# Side-chain replacements in a minibinder against a TnsA endonuclease N-terminal domain-containing protein

The target was a TnsA endonuclease N-terminal domain-containing protein from Gammaproteobacteria.

Target sequence: MERDFLVLLDFDLTVDDVLEQPFRIAFRGADGRQRHYTPDFLVEYENGNRVIYEVKYRSNLKDDWASLKPRFRAAIRYAKTNGMRFAIATEVEIRGTSYLANAKFLRPYRDCTPAPAIDEHLIKTLVVLGETTPESLLAAAYWSLDNRIKAVAPLWRLIATRRIHADLYEPLTMTTPIWTTLEDGLG

Starting binder: MDISARLVDDPSDDSRSAVAYLYLRVRSDDLRMEIYFFMPADAADRRRSGRVLRRPFDSLLSFFRDIF

In silico complex, binder last:
Amino acid sequence: MERDFLVLLDFDLTVDDVLEQPFRIAFRGADGRQRHYTPDFLVEYENGNRVIYEVKYRSNLKDDWASLKPRFRAAIRYAKTNGMRFAIATEVEIRGTSYLANAKFLRPYRDCTPAPAIDEHLIKTLVVLGETTPESLLAAAYWSLDNRIKAVAPLWRLIATRRIHADLYEPLTMTTPIWTTLEDGLG
Amino acid sequence: MDISARLVDDPSDDSRSAVAYLYLRVRSDDLRMEIYFFMPADAADRRRSGRVLRRPFDSLLSFFRDIF
Repeated sequence: MERDFLVLLDFDLTVDDVLEQPFRIAFRGADGRQRHYTPDFLVEYENGNRVIYEVKYRSNLKDDWASLKPRFRAAIRYAKTNGMRFAIATEVEIRGTSYLANAKFLRPYRDCTPAPAIDEHLIKTLVVLGETTPESLLAAAYWSLDNRIKAVAPLWRLIATRRIHADLYEPLTMTTPIWTTLEDGLG
Repeated sequence: MDISARLVDDPSDDSRSAVAYLYLRVRSDDLRMEIYFFMPADAADRRRSGRVLRRPFDSLLSFFRDIF
């Protein structure tokens, strides 16, 4: 589950740095004993915000809540003292939609060499059309089948780089709703 | 028992962000907790479609209701 969470962090273009098991937080357990807790991740975003993440199955939260609660309270206090946020991620949010599979699919396209002429033509066409689909966008932008095929990978790259937006909670297909704005299309 | 939740840290200024948070407040005689839950989501999709975040929101509320 932590590996899948790292995929989602990599997919977020605003993440600047990720540190695994960043530090130990002292706390007093439910039994009164001094204990330590190491969160799973510390993430720094481009705007300077820092978030401590704990990854847990929902079954663990339910079954072990009483023992987990003291460490979560300590993590919340630690975050507040250090100008950070503490957040929990579960398998439901990480794996419960097509978002993770879409992130994995799009990731290789982010590394593809830009095609500026194609990129700008797709963006301009999409701004004019408004909300549409990949199939309809390509048909509007290019008359020939060969040129439509050549534009598929640039389209996926524009989605992966957020110049084009898509409904990523559902499987990304040639019929998925896509859109952009002048501001977001310019990058 | 009172359970309330809201979308927090909506990065409406940055369409490249793929995260939001559900801020959950639970109050009862036995529990007082305020905590953030990670949610994968694009800022543009969140603004356009609130219902996308509503599905994870309803799931989290149901989950905490089952705990308490």

All structures and binding effects were computed rather than measured.

## Loops and the second helix

In step 1, S15A/D42L was predicted to give a better binder than the starting design, and it became the template. Both positions lay in loops. S15 had hydrogen-bonded to target D184, which A15 only grazed. D42 had formed a hydrogen bond to target Y99 and a salt bridge with R162, whereas L42 packed against target Y99 and L168. Leucine may suit these hydrophobic neighbours, although neither replacement was tested alone.

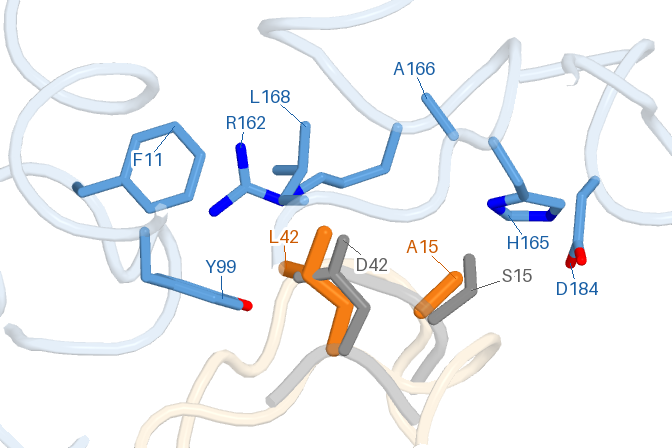
S15A/D42L near target Y99, R162, L168 and D184, with old side chains gray, new ones orange and target residues blue. Here and below, any dashes link polar atoms that lie close in one sampled model; the text follows the consensus of the predictions, so the two can differ.

In step 2, the D66E variant was modelled as a stronger binder and became the template. In the second helix, D66 had made no persistent contact, while the longer E66 just reached target K62. Charge attraction may have helped, but so marginal a contact is a weak explanation.

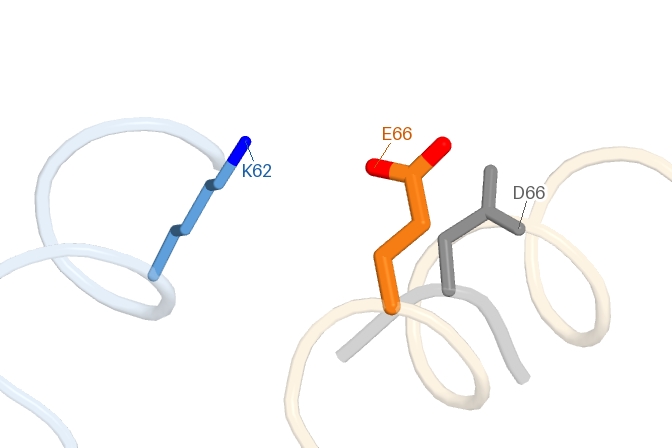
D66E beside target K62.

## The strands and adjoining helix face

For I35W/F63L in step 3, the predicted outcome was a large loss of affinity, and the template was kept. I35, on the third strand, had packed against target I76, F86 and I88, and F63, on the second helix, against target R58, L61 and K62. The variant could not be placed reliably, leaving its contacts unknown.

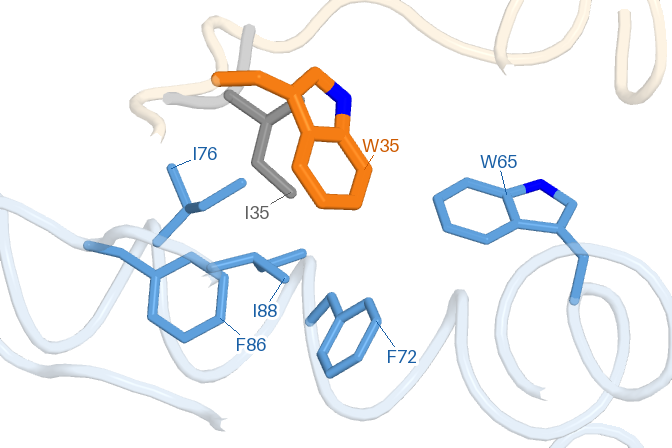
I35W among target W65, I76, F86 and I88.

Relative to the template, I67L in step 4 was predicted to make a much poorer binder and was discarded. Near the end of the second helix, I67 had contacted target L61, K62 and W65; leucine lost L61. Since the two side chains are isomers, shape probably mattered beyond hydrophobicity.

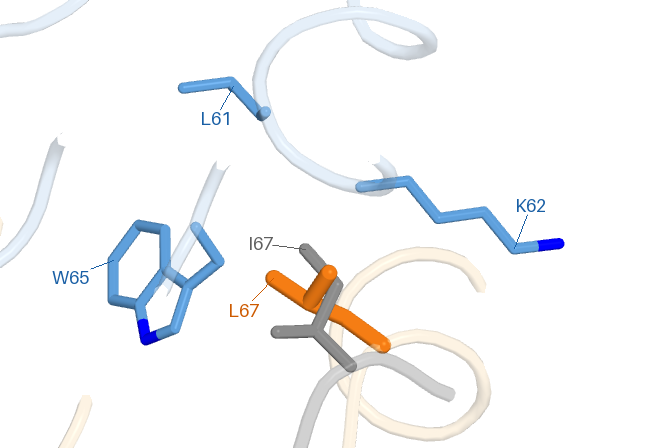
I67L against target L61, K62 and W65.

The Y21H/S49E variant of step 5 bound far more weakly in the model and was dropped. On the second strand, H21 kept the tyrosine's hydrogen bond to target Y53 but lost its packing against target Y53, R85 and A87. Loop position 49 made no lasting contact in either form, and this pair could not apportion the effect.

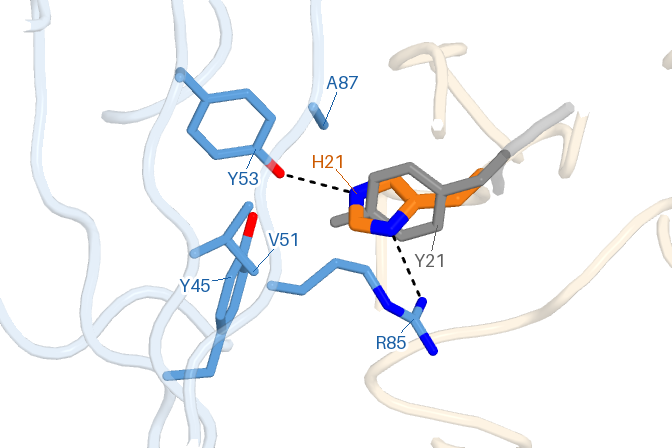
Y21H near target Y53, R85 and A87.

Step 6, R32E/P40Q, brought a large predicted loss of affinity and was not retained. On the third strand, R32 had hydrogen-bonded through its backbone to target R73, and P40 had rested against target E93 and Y99. No dependable pose emerged. Either the charge reversal or the loss of proline's rigidity could have contributed.

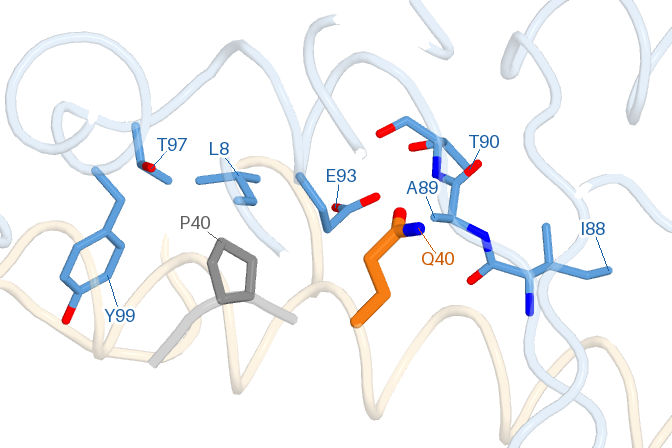
P40Q, with the variant laid onto the template's pose, near target E93 and Y99.

In step 7, P11N/I35W was expected to make a much poorer binder than the template and was rejected. P11, in a loop, had no regular target contact, whereas I35 occupied the hydrophobic patch at target I76, F86 and I88. The complex was again unresolved, casting suspicion on the tryptophan shared with step 3.

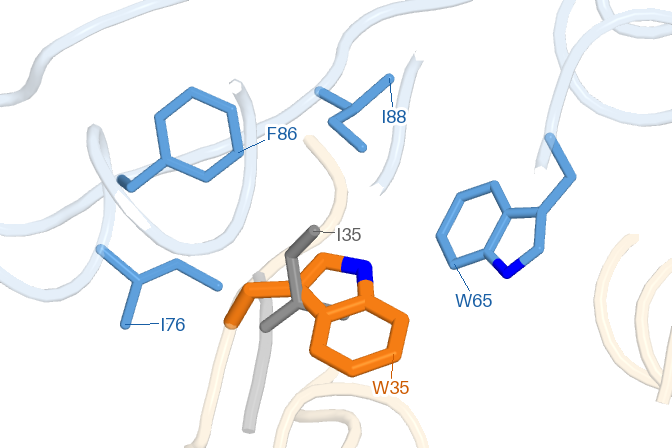
I35W beside target I76, F86 and I88.

## Loops and helices flanking the sheet

The A18Y/A44M variant of step 8 was modelled as a far weaker binder and was set aside. In its loop, Y18 packed against target F11, D12 and R162 but lost alanine's backbone hydrogen bond to D12. In the first helix, M44 added target W179 to the existing H165 contact. Binder R16 also lost its backbone pairing with target L13, so the added bulk may have displaced the loop.

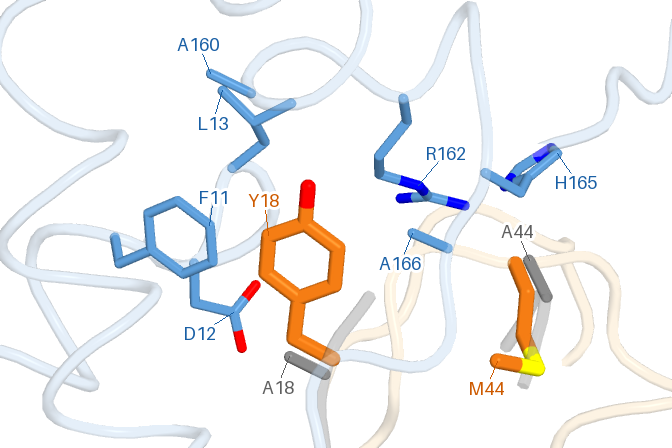
A18Y/A44M near target F11, D12, R162 and H165.

For S49E alone in step 9, the prediction was a large loss of affinity, and the template stood. Neither serine nor glutamate held a target contact, so local contacts did not explain the result. The effect may have been indirect, as hydrogen bonds from binder A15 to target R162 and from binder R16 to target L13 disappeared.

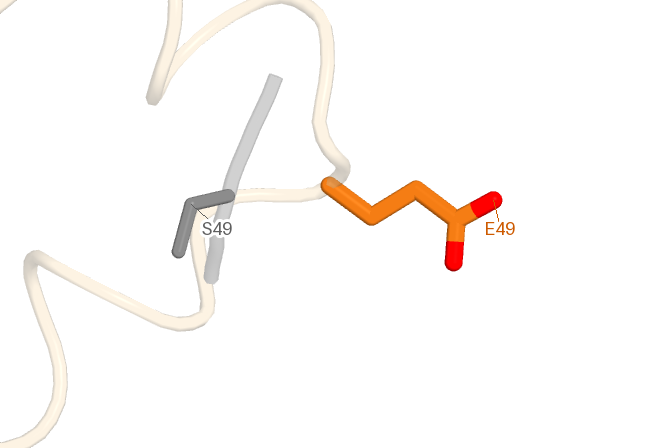
S49E, with the old binder laid onto the new pose and no target residue close enough to draw.

Compared with the template, R51V in step 10 gave a much poorer predicted binder and was not adopted. From the second helix, R51 had packed against target Y169 and formed a salt bridge with E170. Valine kept neither contact, suggesting that this site rewards reach and positive charge.

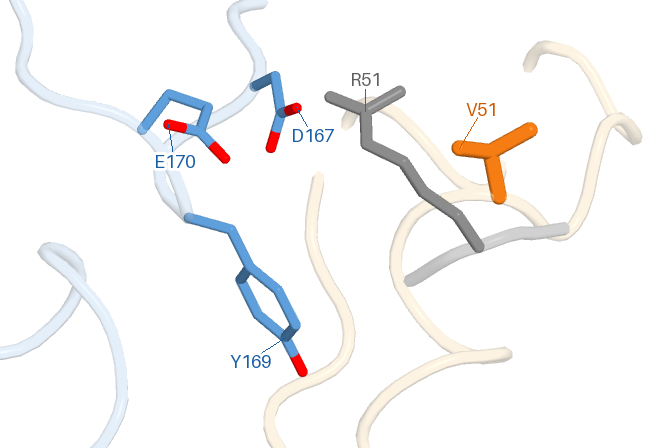
R51V near target D167, Y169 and E170.

## The sheet and surrounding contacts

In step 11, the I35W variant was computed to bind far more weakly and was discarded. Even as a single replacement, it left no trustworthy pose. The indole was probably too large for the space isoleucine filled against target I76, F86 and I88, which could account for steps 3 and 7 as well.

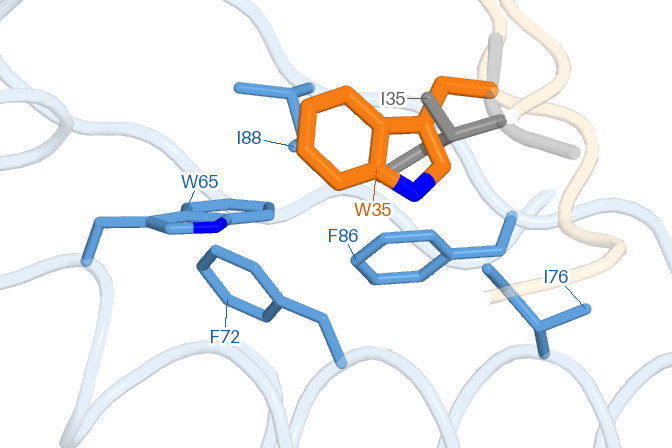
I35W alone, among target F72, I76, F86 and I88.

The predicted outcome of S17Y/R48F in step 12 was a large loss of affinity, leaving the template unchanged. Loop residue S17 had only brushed target D12 and T14, while Y17 packed against target L13, T14 and R162. In the first helix, F48 lost arginine's salt bridge with target E131 and its packing against P177 and W179. The binder shifted, plausibly because that anchor was gone, though the tyrosine may have contributed.

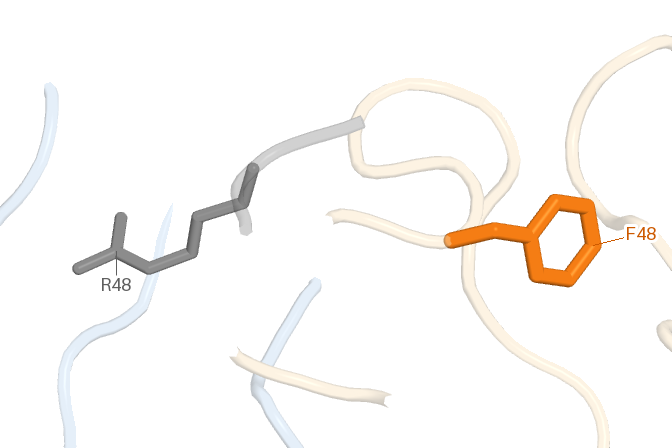
R48F, with the old binder laid onto the new pose and no target residue near enough to show.

Relative to the template, Y21H alone in step 13 was predicted to make a much poorer binder and was dropped. This time histidine kept the tyrosine's contacts, added packing against target V51 and hydrogen-bonded to target R85. These contacts did not explain the decline, although binder V19 lost target Y45 and binder R16 again lost its backbone pairing with target L13.

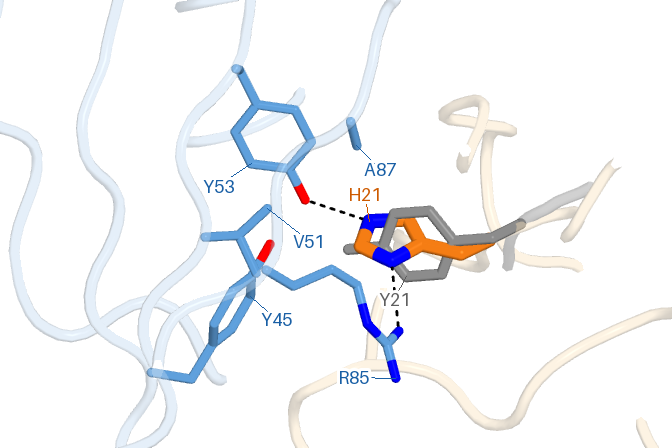
Y21H among target Y45, V51, Y53, R85 and A87.

The V19P/I35F variant of step 14 was a far weaker binder in the model and was rejected. V19, on the second strand, had packed against target Y45, and I35 against the hydrophobic patch. No convincing pose was obtained. Proline, lacking an amide hydrogen, may have disrupted the strand, and phenylalanine may have crowded the patch as tryptophan seemed to.

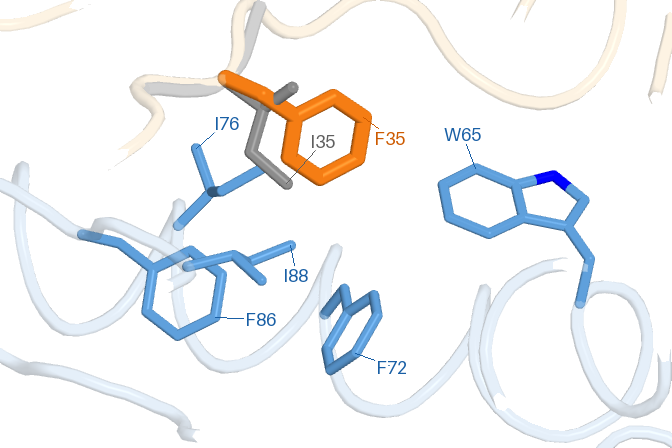
I35F near target I76, F86 and I88.

For Y36W/R47H in step 15, a large loss of affinity was predicted, and the template was kept. On the third strand, W36 preserved the packing against target R85 and A87 and the backbone pairing with I88. In the first helix, R47 had skimmed target D184, whereas H47 packed against target W179. Binder I35 lost target I76 and F86, perhaps disturbed by its bulkier neighbour, but neither replacement was isolated.

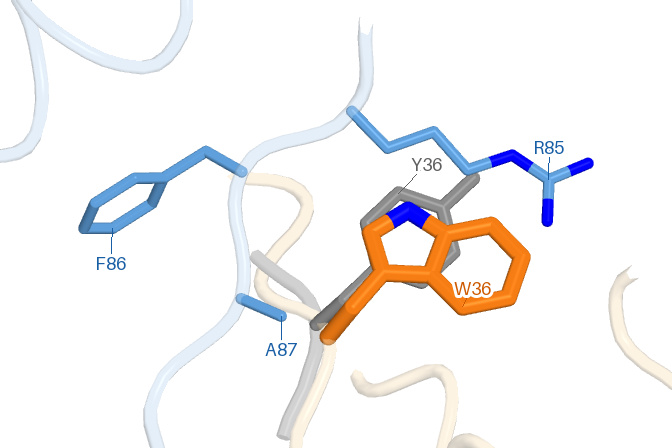
Y36W against target R85, F86 and A87.

In step 16, V8L/I67R was expected to make a much poorer binder than the template and was not kept. Loop residue V8 had scarcely met target R85, while I67 had packed against target L61, K62 and W65. The variant's placement was uncertain. Arginine probably fits poorly on this hydrophobic surface beside a lysine, although V8L may share responsibility.

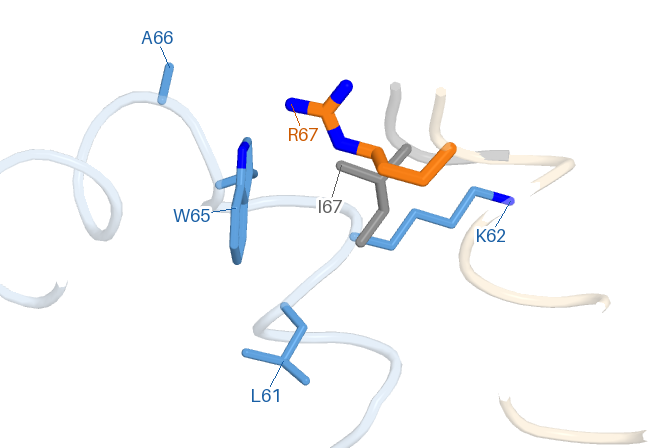
I67R near target L61, K62 and W65.

## The interface as a whole

The best design was the step 2 template, S15A/D42L/D66E, predicted to bind far better than the starting design through a confidently modelled interface.

Final binder: MDISARLVDDPSDDARSAVAYLYLRVRSDDLRMEIYFFMPALAADRRRSGRVLRRPFDSLLSFFREIF

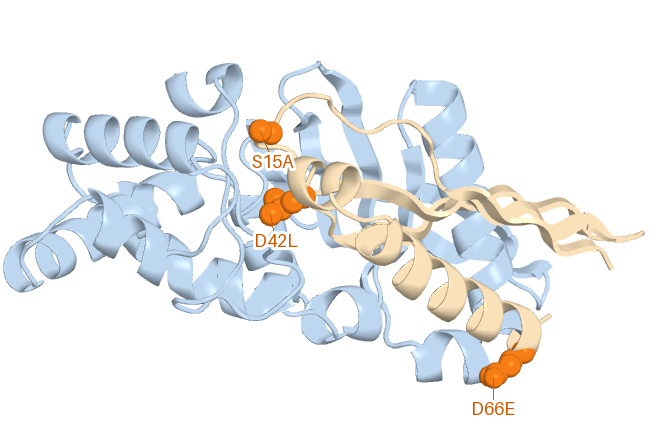
The final complex, with the target pale blue, the binder pale orange and the side chains differing from the start as orange spheres.

The predictions favored a binder strand paired with target I88 through the backbones of Y36 and F38, with F38 packed against target F5, L8, Y53 and A89. Around it, they favored isoleucine at binder position 35, tyrosine at 21, and a hydrophobic helix face of F63, F64 and I67 against target L61, K62 and W65.

At the periphery, the preferred design placed binder R48 and R51 against target E131 and E170, L42 (introduced with A15) against target F11, Y99 and L168, and E66 near target K62. Its R16 paired with the backbone of target L13, a bond absent from many weaker variants.

The predictions argued against aromatic bulk at binder position 35, leucine at 67, histidine at 21, glutamate at 49 and valine at 51. Larger side chains that added local contacts were no guarantee of better predicted binding.